Shaping a nanobody against a DUF86 domain-containing protein

The target is a DUF86 domain-containing protein from Pseudanabaena sp. ABRG5-3, possibly a single domain of it: MLTWKQMLQRQEQAQRFLVIGEVEVAFWYLWGILEAAMRRQAMQVTITIERFPANSLINHLYSQGELSIEHFDQVRVIQTIRDRLIHGYQLPNLEEPTKHLQVLINELIAMWKI

The starting binder is a nanobody (VHH): QVQLVESGGGSVQAGGSLRLSCAASGSPSSRKVMAWFRQAPGKGREGVAVINDKTNYADAVKGRFTISQDNAKNTLYLQMNSLKPEDTAMYYCAATFFPFVLSIDDLIDFFKYWGQGTQVTVSS

Predicted starting complex, target first:
């Protein structure tokens, strides 16, 4: 599982991909960071709760108060984008969602690292 | 939890006007992106208008429909003028906290909060 330091290093790599126009590669790097951050935080708070279905990580964090309603919606939109990319669909402008994903990651790490 | 309730639908003759309203509740933030969608019988749900920093409209409604909001009342509006029979549909209010707008044709999957809809029927 990625450490907070390794997540920062991967964010820097994703930014370099954005600069050279490799937007989809940057998106996959940032999605990996988002999932790692959510899983790390879920492990921190799940000790007191019976197990949740593994595919409900986002819903688990929201139900535990670890995501605001706004962050919950934003993560779900990013998941929708990920699902479209996995199934071979194109999105007209992936750059804007990818830049926002980096903002979202920074906000979540700031909340959870404390 | 975000709740959206539409009103103002009804029957009108072609060339007429209607104003739809959508009351939003359950969210502490006014930073949501709001939109109107519609679904005609036997067709998929399609984007009509979206409001964020700017407004965007489907080509079929440009110049006839106007989206607006009243932040003090947490209410979204759709003023529909010069109505045509092809505007007949169930109209839905929708919201997301994701701060971007893709093509209006792709918006439906990115809106996670929906009202139950209000029927608009335009007779010739």

Numbering runs sequentially along each chain rather than following an antibody scheme. All structures and outcomes here are computed, and none has been confirmed by experiment.

The starting design holds the target through CDR3. Binder T96, F97 and F98 hydrogen-bond to target D73, and F98 also lies against target Q74, V77, I78, P97 and H100. Binder P99, F100 and L102 line the target's stretch from N93 to H100. Binder F110 covers target V77, I81 and R84, while binder D109 forms a salt bridge with R84. Each variant is built on and compared with the template, meaning the best design so far.

Problem. The first variant combines R31→F, F98→M and K112→S. R31, in CDR1, has no stable target contact, F98 sits as described, and K112 touches target D73, R76 and V77 and hydrogen-bonds to T80. What do the edits do together?

Solution. Predicted binding is stronger, and this becomes the template. F31 stays off the target, M98 lies against target Q74, V77, I78 and H100, and S112 hydrogen-bonds to D73. In CDR1, P28 and S29 now reach target I69 and E70, though binder F110 loses R84. Flexible methionine may fit this largely nonpolar patch well, but no edit can be credited alone.

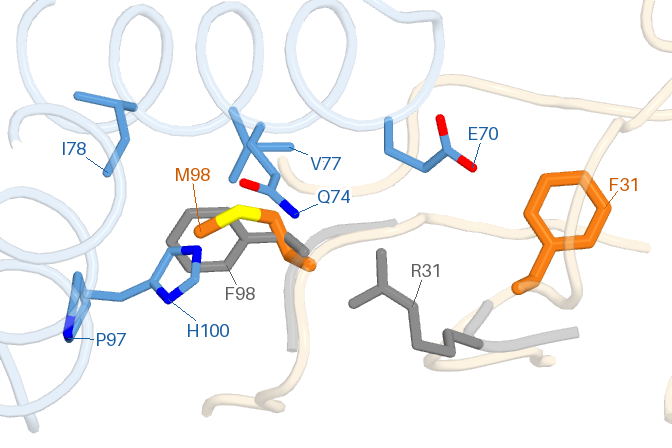
F98→M and R31→F are shown with target E70, Q74, V77, I78, P97 and H100, with old side chains gray, new ones orange and target residues blue. In every panel, a dashed line is a polar contact in that particular model; the text follows the consensus of the predictions, so the two can differ.

Problem. Binder F100 rests against target P97. What follows from F100→L?

Solution. The predicted effect is positive, and L100 is carried forward. It touches target V77 as well as P97, and the backbone of binder V101 gains a hydrogen bond to target N93, although some contacts elsewhere drop away. A smaller hydrophobic side chain probably lets the loop settle more closely.

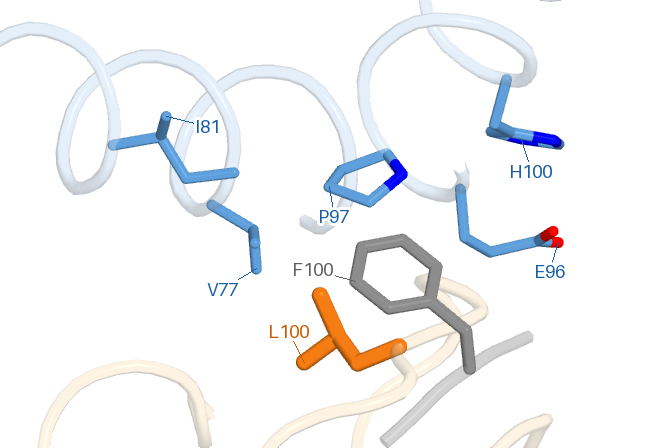
F100→L is shown with target V77, I81, E96, P97 and H100.

Problem. Binder P99 lies against target H100. How does P99→D fare?

Solution. It ranks lower, so proline stays. D99 only grazes H100, and its negative charge may be unwelcome near target E96.

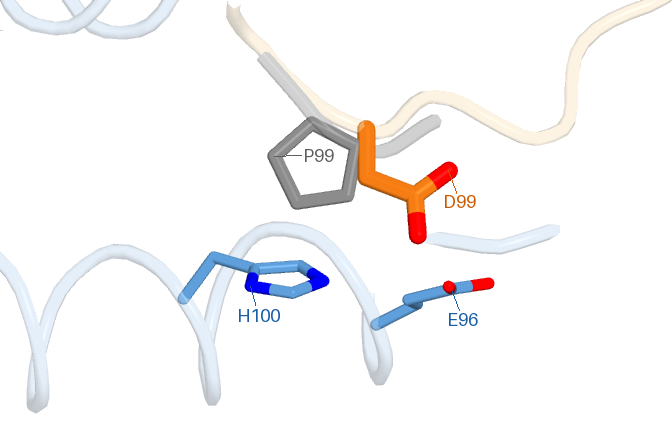
P99→D is shown with target E96 and H100.

Problem. Binder L100 touches target V77 and P97. What happens with L100→N, similar in size but polar?

Solution. Predicted binding is reduced. N100 meets target E96 instead, and binder V101 loses its hydrogen bond to N93. An amide is probably a poor partner for the nonpolar valine and proline.

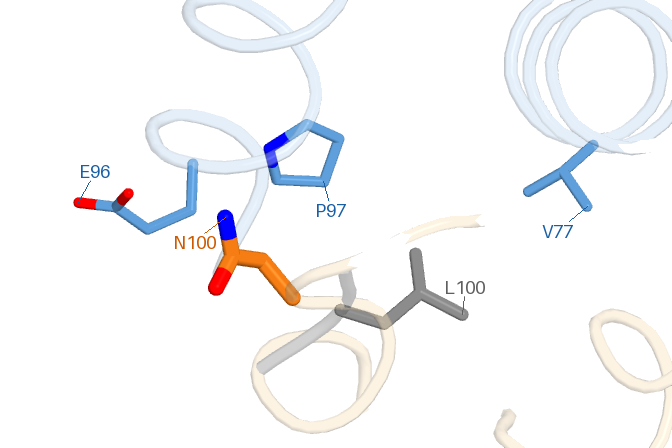
L100→N is shown with target V77, E96 and P97.

Problem. Binder F97 lies against target E70 and D73, with backbone hydrogen bonds to D73 and Q74. What does F97→N do?

Solution. Predicted binding is far weaker. Yet N97 keeps those contacts and adds a hydrogen bond to D73, so contacts alone do not explain the drop. The ring may supply a broad surface, or support for the loop, that a small polar group cannot.

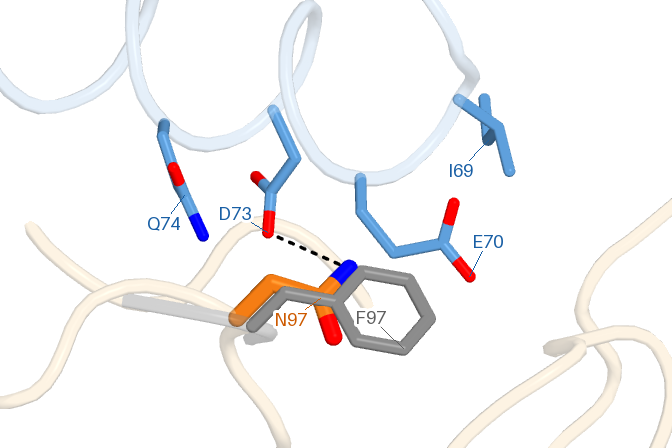
F97→N is shown with target I69, E70, D73 and Q74.

Problem. Binder M98 now touches target Q74, V77, I78, P97 and H100. How does M98→L, another hydrophobic choice, compare?

Solution. It ranks far lower, and the binder can no longer be placed reliably. Methionine and the original phenylalanine both reach further than leucine, so length and shape probably matter as well as hydrophobicity.

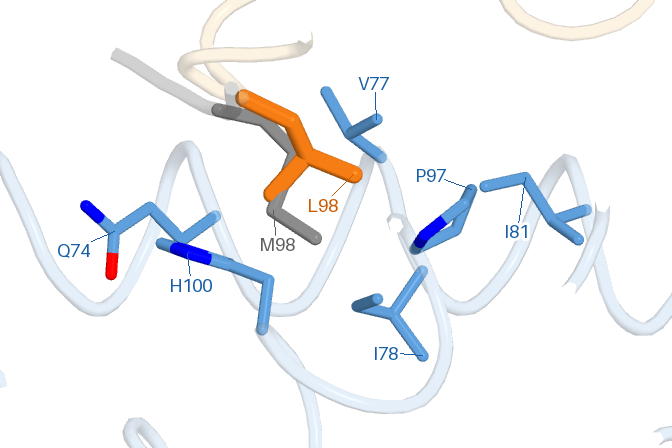
M98→L is shown with target Q74, V77, I78, I81, P97 and H100.

Problem. Consider M98→K, V101→T and S112→E together. M98 occupies the patch around target V77, V101 touches target N93 and E96, and S112 hydrogen-bonds to target D73. What is the result?

Solution. The predicted effect is strongly negative, and the binding arrangement becomes uncertain. Burying lysine or putting glutamate beside D73 could each be costly, but the edits cannot be separated.

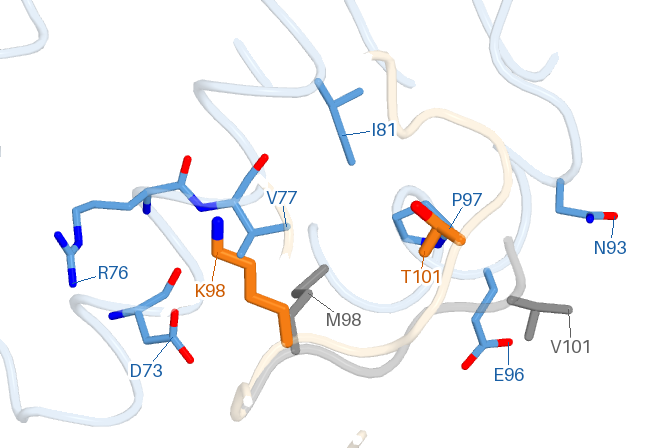
M98→K and V101→T, laid onto the template's pose, are shown with target D73, R76, V77, I81, N93, E96 and P97.

Problem. Binder T96 hydrogen-bonds to target D73. What comes of T96→E?

Solution. The edit is predicted to impair binding greatly, leaving no dependable pose. It exchanges a small hydrogen-bond donor for a longer, negative side chain that D73 probably repels.

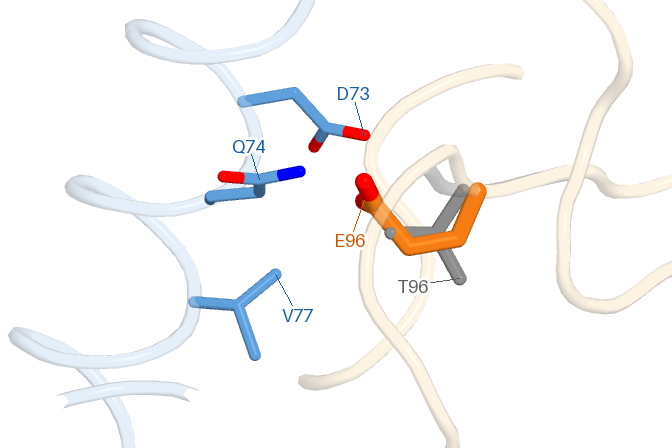
T96→E, laid onto the template's pose, is shown with target D73, Q74 and V77.

Problem. This variant carries F97→L, P99→Y and D109→H. F97 sits at target E70, D73 and Q74, P99 touches target H100, and D109 pairs with target R84. Where does it rank?

Solution. It ranks much lower, and its position on the target is unresolved. A ring, a loop-stiffening proline and a salt bridge all go at once, and any of these losses might contribute.

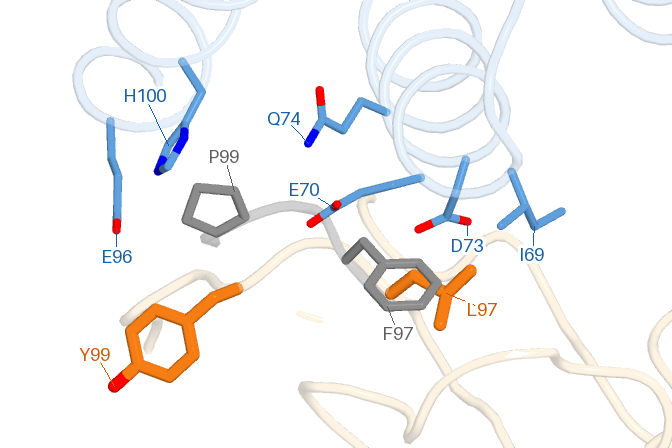
F97→L and P99→Y are shown with target I69, E70, D73, Q74, E96 and H100.

Problem. Now take F97→Y, D109→N and S112→D. F97 and S112 both contact target D73, and D109 pairs with target R84. How does this set perform?

Solution. Predicted binding is sharply reduced, with no trustworthy placement. Aspartate beside D73 and the loss of the charge facing R84 are plausible causes, so tyrosine itself cannot be judged.

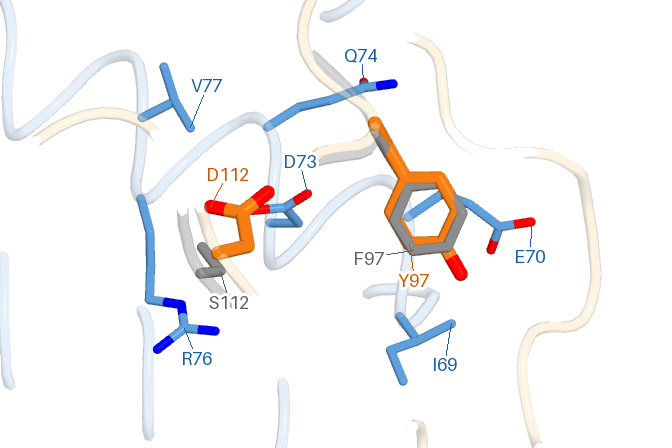
F97→Y and S112→D, laid onto the template's pose, are shown with target I69, E70, D73, Q74, R76 and V77.

Problem. What about F97→D alone, at the position touching target E70, D73 and Q74?

Solution. Predicted binding is much weaker, and the complex is poorly defined. As with asparagine, the ring is gone, and a negative charge beside two acidic target residues probably adds repulsion.

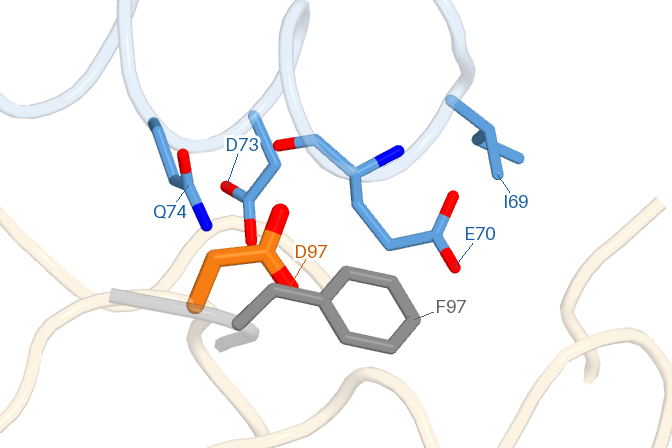
F97→D, laid onto the template's pose, is shown with target I69, E70, D73 and Q74.

Problem. Another variant joins F97→W, P99→L and F110→Y. F97 lies against target E70 and D73, P99 against H100, and F110 against V77, T80, I81, R84 and L91. What do the larger side chains bring?

Solution. The predicted effect is heavily negative, and no clear binding mode emerges. Crowding or a buried hydroxyl might be responsible, but no single edit can be blamed.

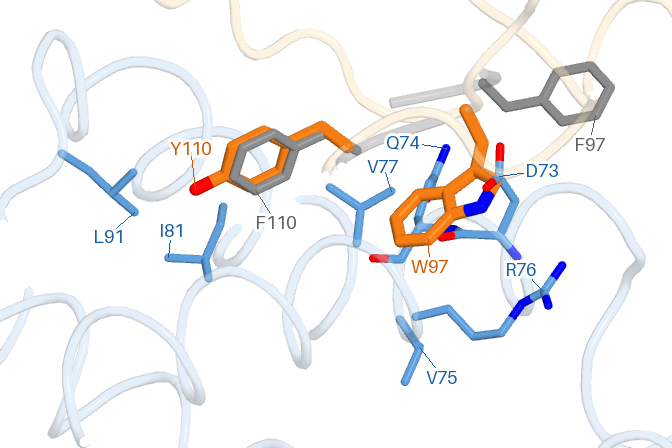
F97→W and F110→Y, laid onto the template's pose, are shown with target D73, Q74, V75, R76, V77, I81 and L91.

Problem. Binder L102 only brushes target P92 and N93. What does L102→W change?

Solution. It is predicted to improve binding, and W102 joins the template. Tryptophan spreads across target I81, L91, P92 and P97 and hydrogen-bonds to the backbone of N93. Its broad ring and NH group seem to suit a nonpolar surface edged by exposed backbone, outweighing the contacts that binder L100 loses with V77 and binder V101 with N93.

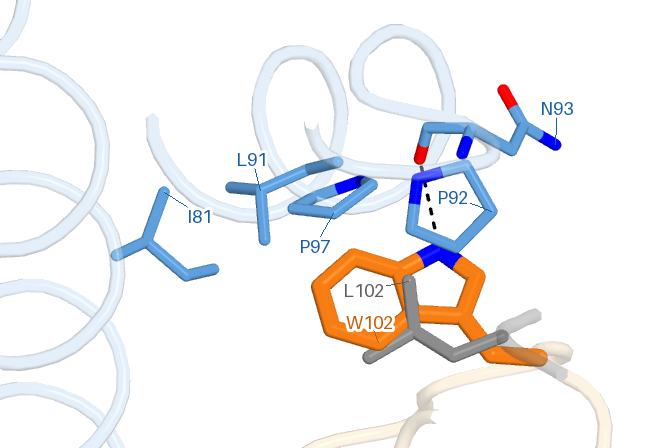
L102→W is shown with target I81, L91, P92, N93 and P97.

Problem. Binder S30, in CDR1, makes no lasting contact with the target. What does S30→R do?

Solution. The variant ranks far lower. R30 touches target I69 and forms a salt bridge with D73, which leaves the result unexplained by its contacts. It may disturb the CDR3 hydrogen bonds that already engage D73.

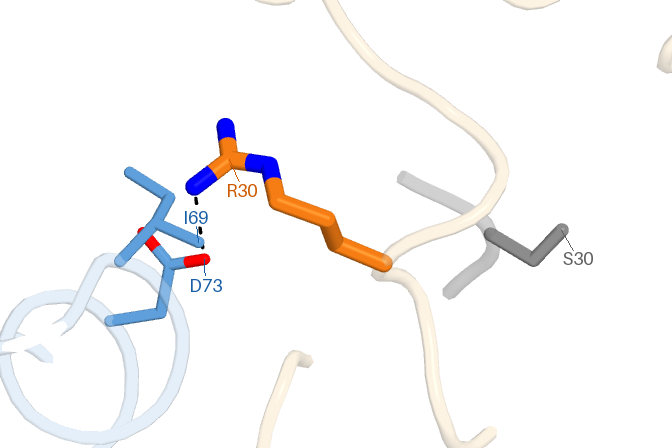
S30→R is shown with target I69 and D73, with the old binder laid onto the new pose.

Problem. Binder D106 touches target P92. How does D106→E compare?

Solution. Predicted binding is essentially unchanged, and the template keeps aspartate. E106 has the same charge and the same contact, so the extra length seems to matter little.

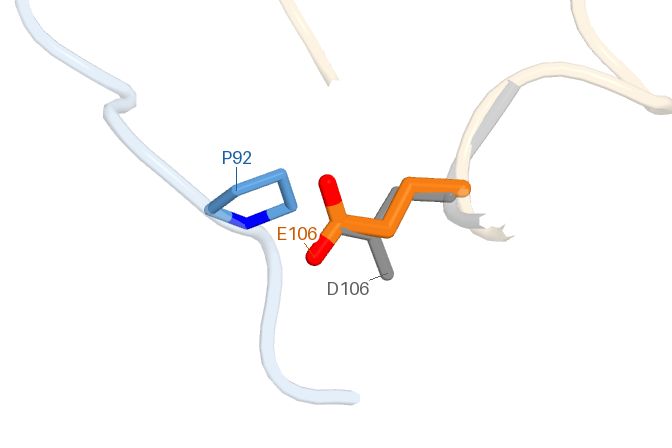
D106→E is shown with target P92.

Problem. Binder P99 still rests against target H100. What is the effect of P99→R?

Solution. It ranks about the same, and proline is retained. R99 touches target E96 and H100, and its backbone hydrogen-bonds to H100. These gains may just offset the loss of proline's rigidity, and the contrast with aspartate suggests that charge matters here.

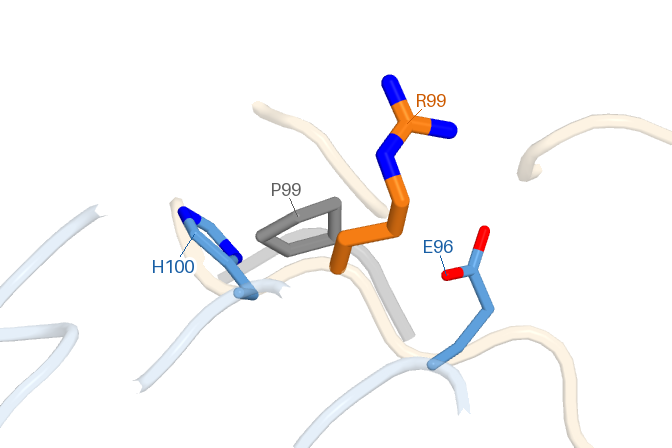
P99→R is shown with target E96 and H100.

The best design overall carries R31→F, F98→M, F100→L, L102→W and K112→S. Its interface is modelled with confidence, and its predicted binding is far stronger than that of the starting design.

Its sequence is: QVQLVESGGGSVQAGGSLRLSCAASGSPSSFKVMAWFRQAPGKGREGVAVINDKTNYADAVKGRFTISQDNAKNTLYLQMNSLKPEDTAMYYCAATFMPLVWSIDDLIDFFSYWGQGTQVTVSS

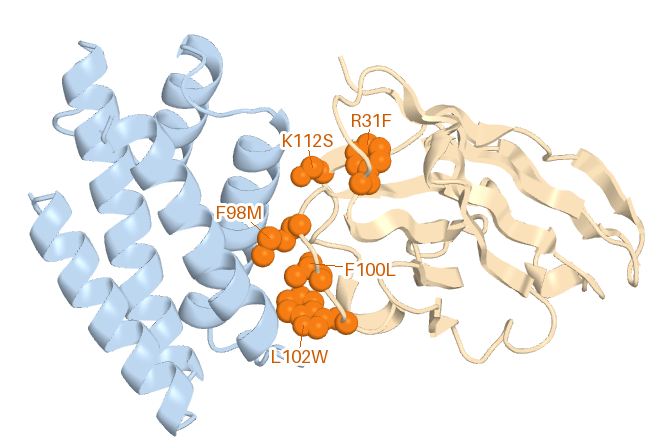
The final complex is shown with the target pale blue, the binder pale orange and side chains that differ from the start as orange spheres.

For this target, the predictions favor a CDR3 that lays well-fitted hydrophobic side chains over the surface around target V77, I78, I81 and P97. That means methionine rather than leucine at binder position 98, leucine rather than phenylalanine or asparagine at 100, and tryptophan at 102, reaching the target's L91 to N93 loop. Binder F110 and the salt bridge from binder D109 to target R84 complete this face, though neither was edited alone.

Around target D73, the predictions favor phenylalanine at binder position 97 and small hydrogen-bond donors, as in binder T96 and S112. They disfavor acidic residues at binder positions 96, 97 and 99, asparagine at 97, and arginine at 30 despite its salt bridge. There is more latitude at binder position 99, which accepts proline or arginine, and at 106, which accepts either acidic residue.